Nanobody replacements at a helical site on the toxin HigB-2

The site on toxin HigB-2 from Endozoicomonadaceae posed a problem of mixed chemistry. Its helices presented isoleucine, valine and leucine side chains among lysine and glutamate, with an arginine on a nearby loop, so a binder had to cover nonpolar surface while accommodating charges. All structures and binding effects described here were computed, and experiments might show otherwise.

Target sequence: MEFVEASIFTKIITQLMSDDDYRAMQEAMIAQPDIGSVIKATGGLRKFRWKLGDSGKRGGVRTIYYWQVSEETFYMLYAYTKNRQKDLTSAEKKVLSELAREFCNE

Starting nanobody sequence: EVQLVESGGGLVQPGGSLRLSCAASGFLVVLLDMSWVRQAPGKGLEWVATIDQSGSDIDYVDSVKGRFTISRDNAKKSLYLQMNSLRAEDTAVYYCAASISRDSLKTFGFDYRGQGTLVTVSS

The two are predicted to dock like this:
């Protein structure tokens, strides 16, 4: 099981959670690779919510990823909190779908 | 990666106007908050204005409010600064910057920054 991170995801996730919290999230994804709901019209991107400890006011981190079954690889694309945005816009979905396609091509 | 290239600087008289542009390469810029920062000769960086990824949450330093307008066009991956009623103290190199966090832009923790464009306001 492999994790491939977009550079934007790496910058975001290091600001949003500790290394221990991120490792716990990765372990949960390994245990259930389809944990996230499929985002319509994105070619199979998934979204799930990961709750940060009991002291988090934001209700957790929304993580956007692509699970490539044939290569047993998670492509980690984007993350956000409720404070930044409620959901992805159509423009953001298009950009993230394009990013996923570029990762999968090589 | 995101690369940022500023343009539109030049020599202008006090009271004049200039419009700065910043062209971003890389499609991921639409996910980022962006700002203009400036550095006057021999001085440190000063934050000027910030705009969020949607274009709707905008903030300015007090000294430019009412004179400068920040905007962005995500279809063109461009950031703009319309500068009106220019004063000698606006003389600086202006940098386009981008980050995943608005707070980082005001504290100069940029993820990406351009090379700058010089604005000189002088008689």
């Amino acid at each position: 099981m492999e994790f491939v991170e977009a550079s934007i995801f790496t910058k975001i996730i290091t600001q949003l959670m500790s290394d221990d919290d991120y490792r716990a999230m990765q372990e949960a994804m390994i245990a259930q690779p389809d944990i996230g709901s499929v985002i319509k019209a994105t070619g199979g991107l998934r979204k799930f919510r990961w709750k940060l400890g009991d002291s988090g006011k934001r209700g957790g981190v929304r993580t956007i990823y692509y699970w490539q079954v044939s290569e047993e690889t998670f492509y980690m694309l984007y993350a956000y909190t409720k404070n930044r945005q409620k959901d992805l816009t159509s423009a953001e979905k298009k950009v993230l779908s394009e990013l996923a396609r570029e990762f999968c091509n090589e | 990666e995101v690369q940022l290239v500023e343009s539109g600087g030049g020599l202008v008289q006090p009271g004049g106007s200039l419009r700065l542009s910043c062209a971003a390469s890389g499609f991921l810029v639409v996910l980022l908050d962006m700002s203009w920062v400036r550095q006057a000769p021999g001085k440190g960086l000063e934050w000027v204005a910030t705009i969020d990824q949607s274009g709707s949450d905008i903030d300015y330093v007090d000294s430019v409010k009412g004179r400068f307008t920040i905007s962005r066009d995500n279809a063109k991956k461009s950031l703009y600064l319309q500068m009106n009623s220019l004063r000698a103290e606006d003389t600086a190199v202006y940098y386009c910057a981008a980050s995943i966090s608005r707070d980082s832009l005001k504290t100069f923790g940029f993820d990406y920054r351009g090379q700058g464009t010089l604005v000189t306001v002088s008689s």

Numbering is sequential along each chain and follows no antibody scheme. In the starting model, the binder's CDR1 laid Phe27, Leu28 and Val30 against the target helix bearing Val95 and Leu99, while binder Leu31 and Leu32 met target Ile8. From CDR3, Ile100 and Asp111 rested against target Lys11. Target Arg84 formed a salt bridge with binder Asp33 and hydrogen bonds with binder Gln53, Leu31 and Ile100, the latter two involving backbone atoms. Each mutant was made from the running best, initially this design, and compared with it.

1. Tyr112His sharply reduced predicted binding. The CDR3 tyrosine had only grazed target Ser7 and Lys11, and the mutant could not be placed reliably on the target. Such light contacts did not explain the loss, although the larger ring may have supported the binder's own loop.

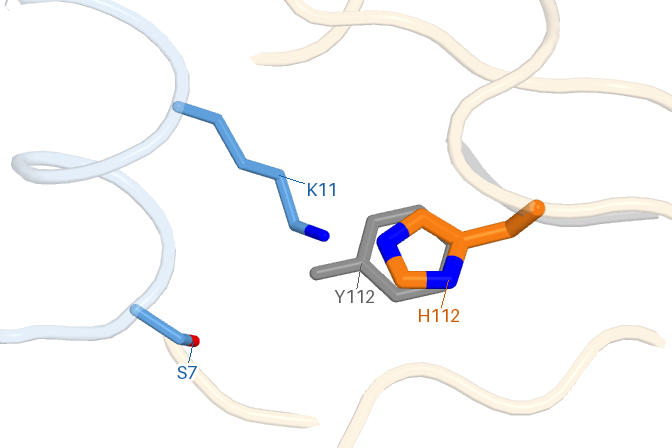
Tyr112His overlaid on the earlier pose, with the old side chain in gray, the new one in orange and target Ser7 and Lys11 in blue. In every panel, a dashed line is a polar contact in that particular model; the text counts only contacts that most of the models share.

2. With Asp111Ser + Tyr112Thr, predicted affinity fell steeply, and the binding geometry became uncertain. Binder Asp111 had lain against target Lys11, so serine removed a negative charge beside a positive one, while threonine removed the neighboring aromatic ring. Either change could have been responsible.

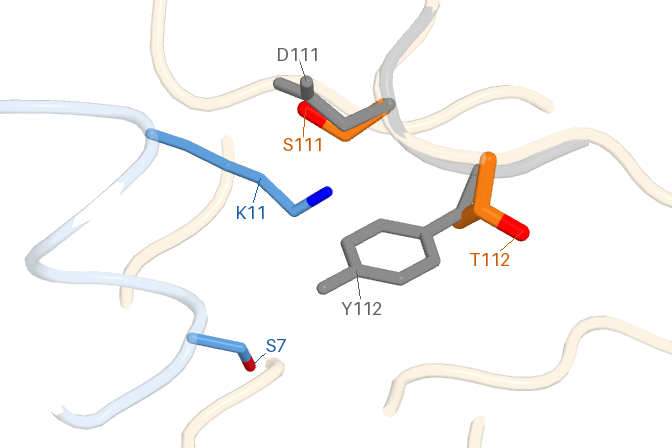
Asp111Ser + Tyr112Thr overlaid on the earlier pose beside target Ser7 and Lys11.

3. Leu31Ile was expected to reduce affinity greatly. This CDR1 leucine had nestled among target Ile8, Tyr78, Glu92 and Val95, and no dependable arrangement emerged for isoleucine. The two are equal in size and similarly nonpolar, which suggested that moving the branch closer to the backbone spoiled a close fit.

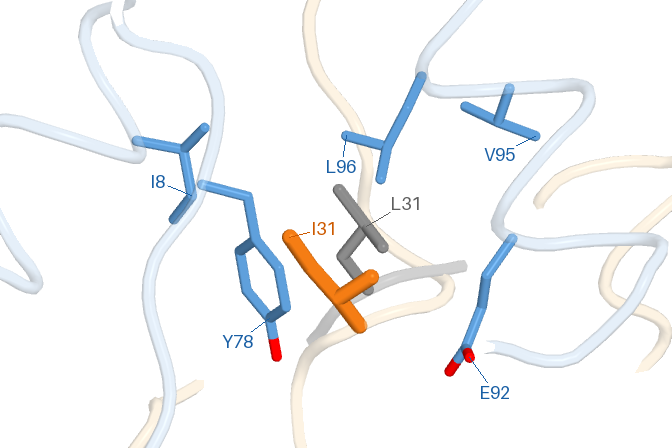
Leu31Ile among target Ile8, Tyr78, Glu92, Val95 and Leu96.

4. Val30Pro lowered predicted affinity. The binder's valine had made a nonpolar contact with target Val95, whereas the proline's contacts could not be established. Proline restricts the backbone and lacks an amide hydrogen, so it may have distorted CDR1 immediately before Leu31.

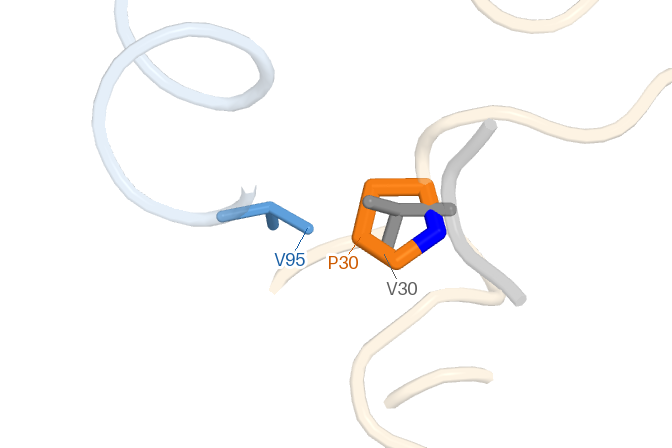
Val30Pro beside target Val95.

5. Predicted binding was reduced by Leu32Asp. Binder Leu32 had covered target Ile8, and the mutant had no trustworthy placement. A short, charged side chain was probably a poor partner for isoleucine, which offers a carboxylate nothing in exchange for lost water.

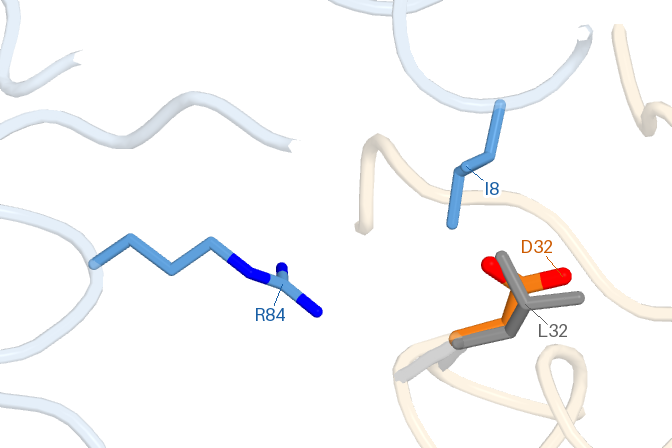
Leu32Asp overlaid on the earlier pose near target Ile8 and Arg84.

6. Ile100Phe was expected to reduce affinity. In CDR3, the isoleucine had pressed against target Lys11, Ile12 and Gln15 while making a backbone hydrogen bond to Arg84. The mutant's position was unresolved, but a rigid aromatic ring may have been too bulky for that space.

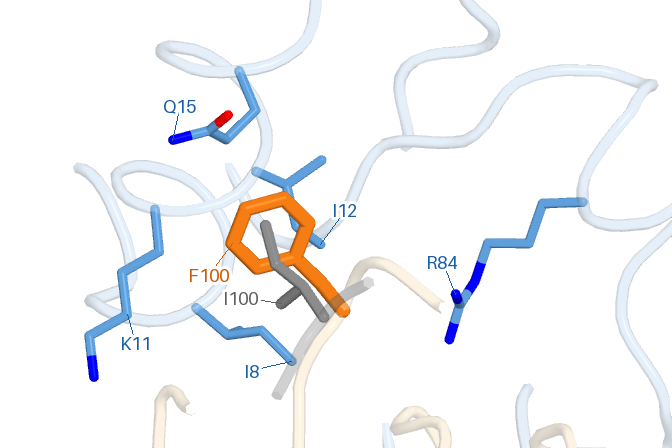
Ile100Phe with target Ile8, Lys11, Ile12, Gln15 and Arg84.

7. Leu31Asp caused a large fall in predicted affinity and left no reliable model of the complex. In the leucine's place, aspartate would have brought a charge against target Ile8, Tyr78 and Val95, close to the like charge of Glu92. Both lost packing and repulsion were plausible costs.

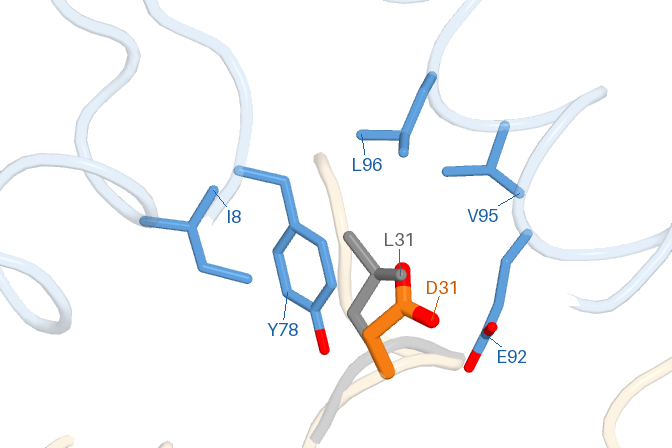
Leu31Asp overlaid on the earlier pose among target Ile8, Tyr78, Glu92 and Val95.

8. For Leu31Ile + Ile100Val, predicted binding was greatly reduced. The original binder residues had each combined nonpolar packing with a backbone hydrogen bond to target Arg84, and neither new residue could be located with confidence. Leu31Ile had been very costly alone, so the pair revealed little about valine at position 100.

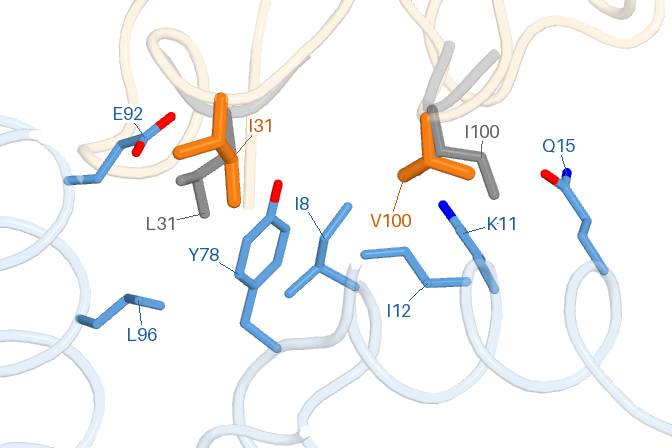
Leu31Ile + Ile100Val with target Ile8, Lys11, Ile12, Gln15, Tyr78 and Glu92.

9. Predicted affinity fell sharply with Gln53Asp + Ser101Asp. Gln53 in CDR2 had hydrogen-bonded to target Arg84, and Ser101 in CDR3 had brushed target Gln15. The new contacts were uncertain. Arg84 already had binder Asp33 as a partner, so further acidic groups may have been hard to accommodate, though the two replacements were not separated.

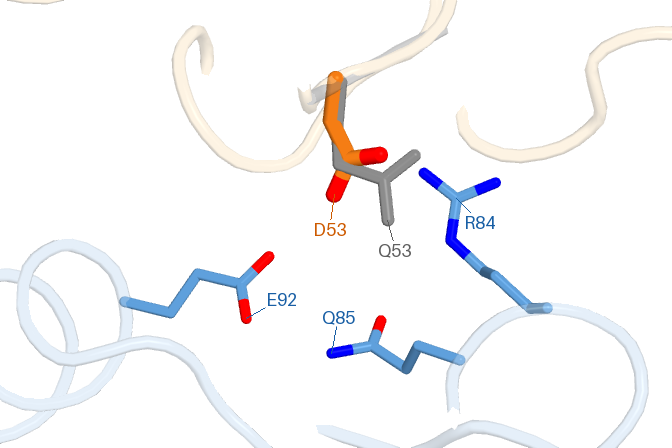
Gln53Asp overlaid on the earlier pose near target Arg84, Gln85 and Glu92.

10. Leu31Val + Ser104Arg was expected to reduce affinity severely, and no convincing pose was found. The shorter valine may have underfilled the leucine's space beside target Ile8 and Tyr78. Arginine also added bulk and charge where the CDR3 serine had scarcely reached target Gln15, leaving the cause ambiguous. The starting design remained the running best.

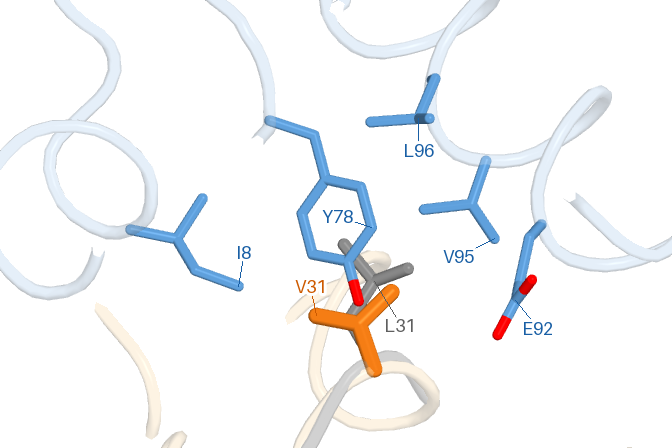
Leu31Val overlaid on the earlier pose among target Ile8, Tyr78, Glu92 and Val95.

11. Ile100Val improved predicted binding, and this mutant became the running best. Valine kept the packing against target Lys11 and Ile12 and the backbone hydrogen bond to Arg84, while giving up the contact with Gln15. Trimming one carbon may have eased crowding against the helix while preserving a branched, nonpolar surface.

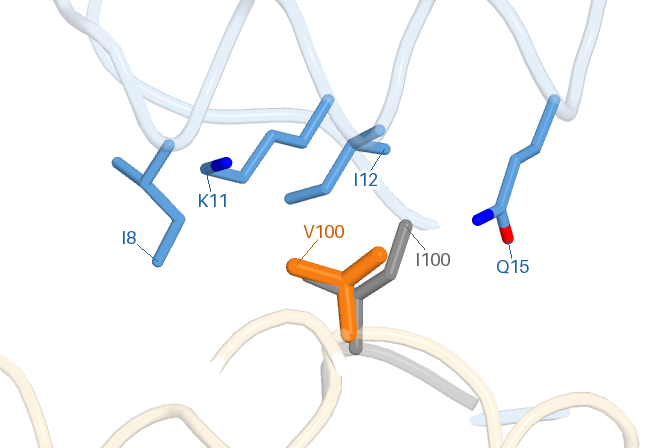
Ile100Val beside target Ile8, Lys11, Ile12 and Gln15.

12. With Val30Ile, predicted affinity rose, and the replacement was carried forward alongside Ile100Val. The binder's valine had met target Val95, and isoleucine also reached Ala91, one helical turn away. The extra carbon probably helped by covering more of that nonpolar face.

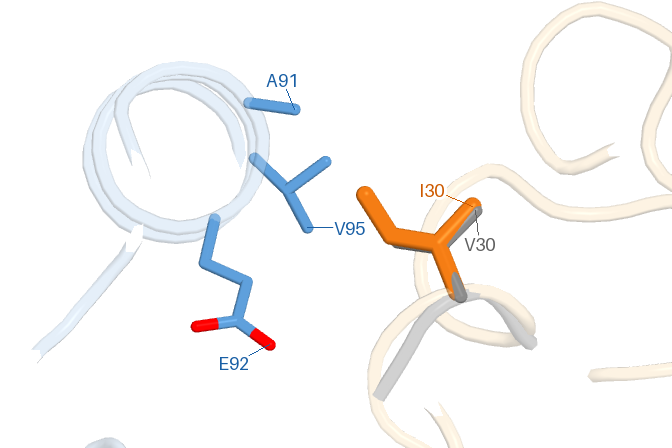
Val30Ile beside target Ala91, Glu92 and Val95.

13. Leu32Phe reduced predicted binding by a wide margin. The binder's leucine had rested on target Ile8, but the phenylalanine mutant could not be positioned reliably. Together with the aspartate result, this suggested that the position needed a nonpolar side chain of suitable size and shape.

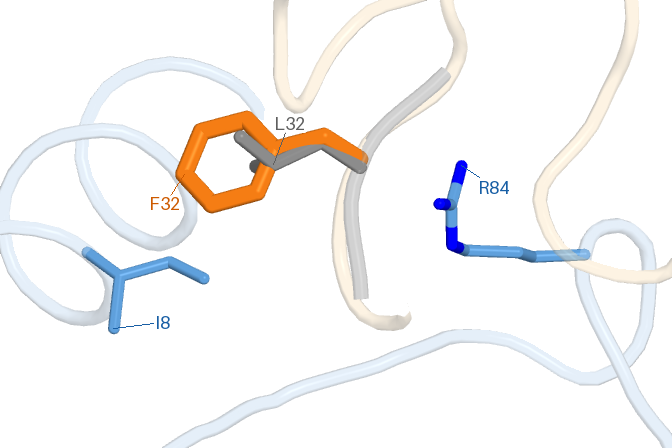
Leu32Phe overlaid on the earlier pose near target Ile8 and Arg84.

14. Phe27Ile + Asp111Glu brought a steep fall in predicted affinity. Binder Ile27 retained target Val95, Glu98 and Leu99 but lost Glu102, and binder Glu111 still lay against target Lys11. Binder Leu28 and Val100 even gained contact with target Ile8. These modest shifts did not account for so large a loss, and neither replacement was tested alone.

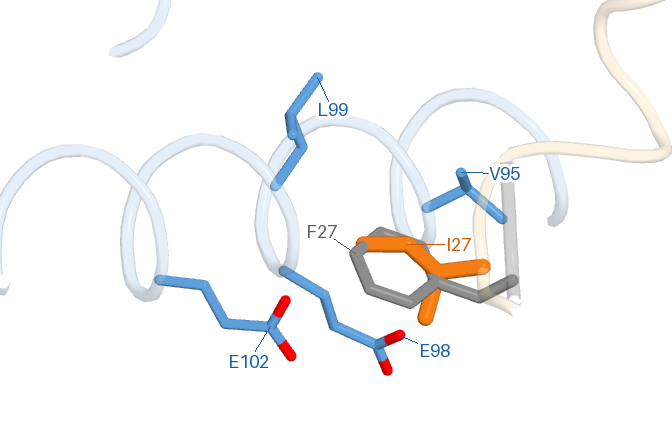
Phe27Ile with target Val95, Glu98, Leu99 and Glu102.

15. Ser101Arg was expected to reduce affinity greatly. The CDR3 serine had made only glancing contact with target Gln15, and the arginine's position was uncertain. Losing that contact seemed insufficient as an explanation, but a long, charged side chain may have crowded the helix or disturbed the loop.

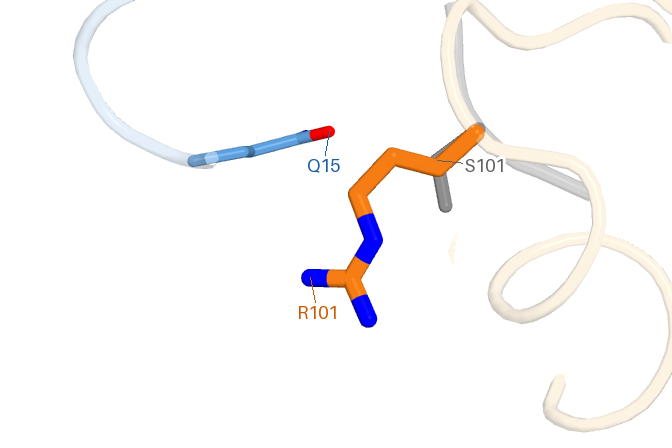
Ser101Arg beside target Gln15.

16. Predicted binding was improved by Phe27Trp + Leu28Ile, and both replacements joined the running best. Binder Phe27 had spanned target Val95, Glu98, Leu99 and Glu102, whereas tryptophan kept only Val95. Binder position 28 exchanged packing against target Leu99 for a faint touch on Val95, and binder Leu31 lost its own Val95 contact. This thinner set of contacts did not explain the gain, which could be credited only to the pair.

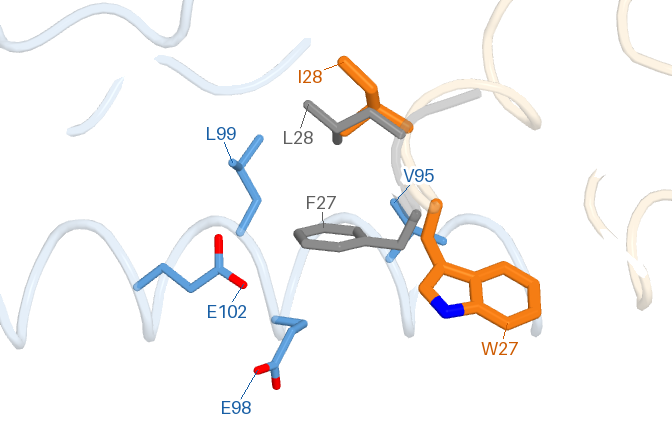
Phe27Trp + Leu28Ile with target Val95, Glu98, Leu99 and Glu102.

17. Leu31Asp, made this time in the updated running best, sharply reduced predicted binding. The leucine had still contacted target Ile8, Tyr78 and Glu92, with its backbone hydrogen bond to Arg84, and aspartate again gave no credible pose. The changes nearby had apparently made this spot no more hospitable to a negative charge.

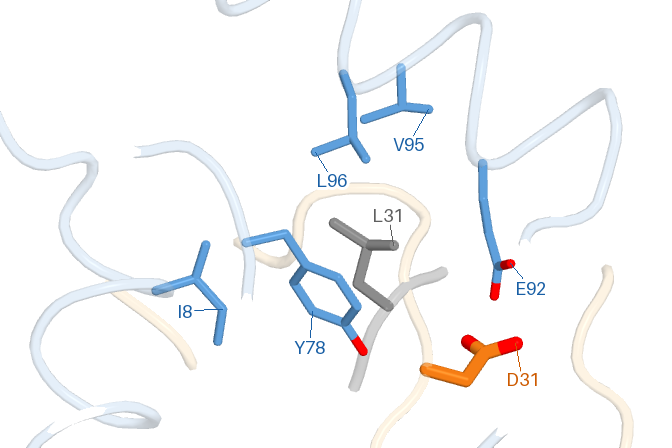
Leu31Asp among target Ile8, Tyr78, Glu92, Val95 and Leu96.

18. With Val100Ser, predicted affinity fell steeply, and valine was retained. Serine still touched target Ile12 but lost Lys11 and the backbone hydrogen bond to Arg84. Elsewhere, binder Trp27 lost its packing against target Val95, as did binder Gln53 against Arg84, although binder Leu31 gained target Leu96. A small polar residue here seemed to unsettle the wider interface.

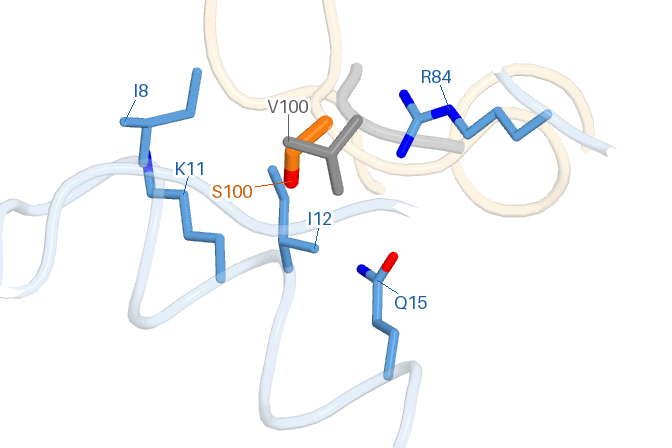
Val100Ser with target Ile8, Lys11, Ile12, Gln15 and Arg84.

The best design overall was mutant 16, carrying Phe27Trp + Leu28Ile + Val30Ile + Ile100Val. Its predicted binding was greatly improved over the start, although confidence in its modelled interface was only moderate.

Final nanobody sequence: EVQLVESGGGLVQPGGSLRLSCAASGWIVILLDMSWVRQAPGKGLEWVATIDQSGSDIDYVDSVKGRFTISRDNAKKSLYLQMNSLRAEDTAVYYCAASVSRDSLKTFGFDYRGQGTLVTVSS

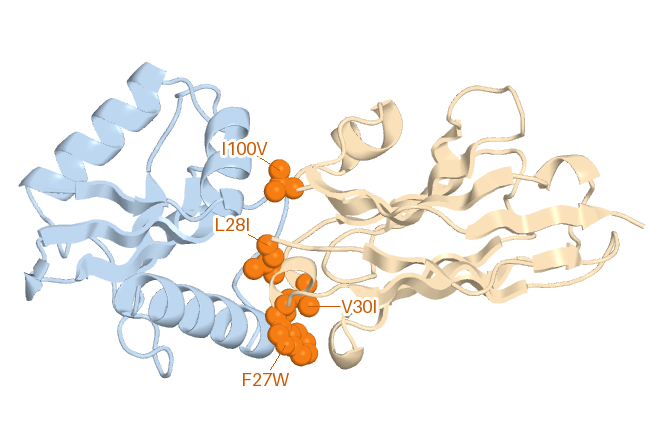
The final complex, with the target in pale blue, the binder in pale orange and the side chains that differ from the start as orange spheres.

The predictions favored closely fitted aliphatic side chains at the center of the binder's interface. These were leucine at 31 against target Ile8, Tyr78 and Glu92, leucine at 32 against Ile8, isoleucine at 30 against Ala91, Glu92 and Val95, and valine at 100 against Lys11 and Ile12. Shape appeared to matter as much as hydrophobicity, since adding, removing or moving a single carbon changed the outcome. Binder Trp27 and Ile28 were favored as a pair beside target Val95.

Around this core, the favored design kept partners for the target's polar groups. Target Arg84 held a salt bridge with binder Asp33 and backbone hydrogen bonds with binder Leu31 and Val100. Binder Gln53 lay against Arg84 and hydrogen-bonded to target Gln85, while binder Asp111 stayed beside target Lys11, though none of these polar side chains was tested alone.

The predictions argued against aspartate at binder positions 31 and 32, isoleucine at 31, proline at 30, phenylalanine at 32 or 100, and serine at 100. They also favored keeping binder Ser101 and Tyr112, where light contact with the target did not mean that a replacement would be tolerated.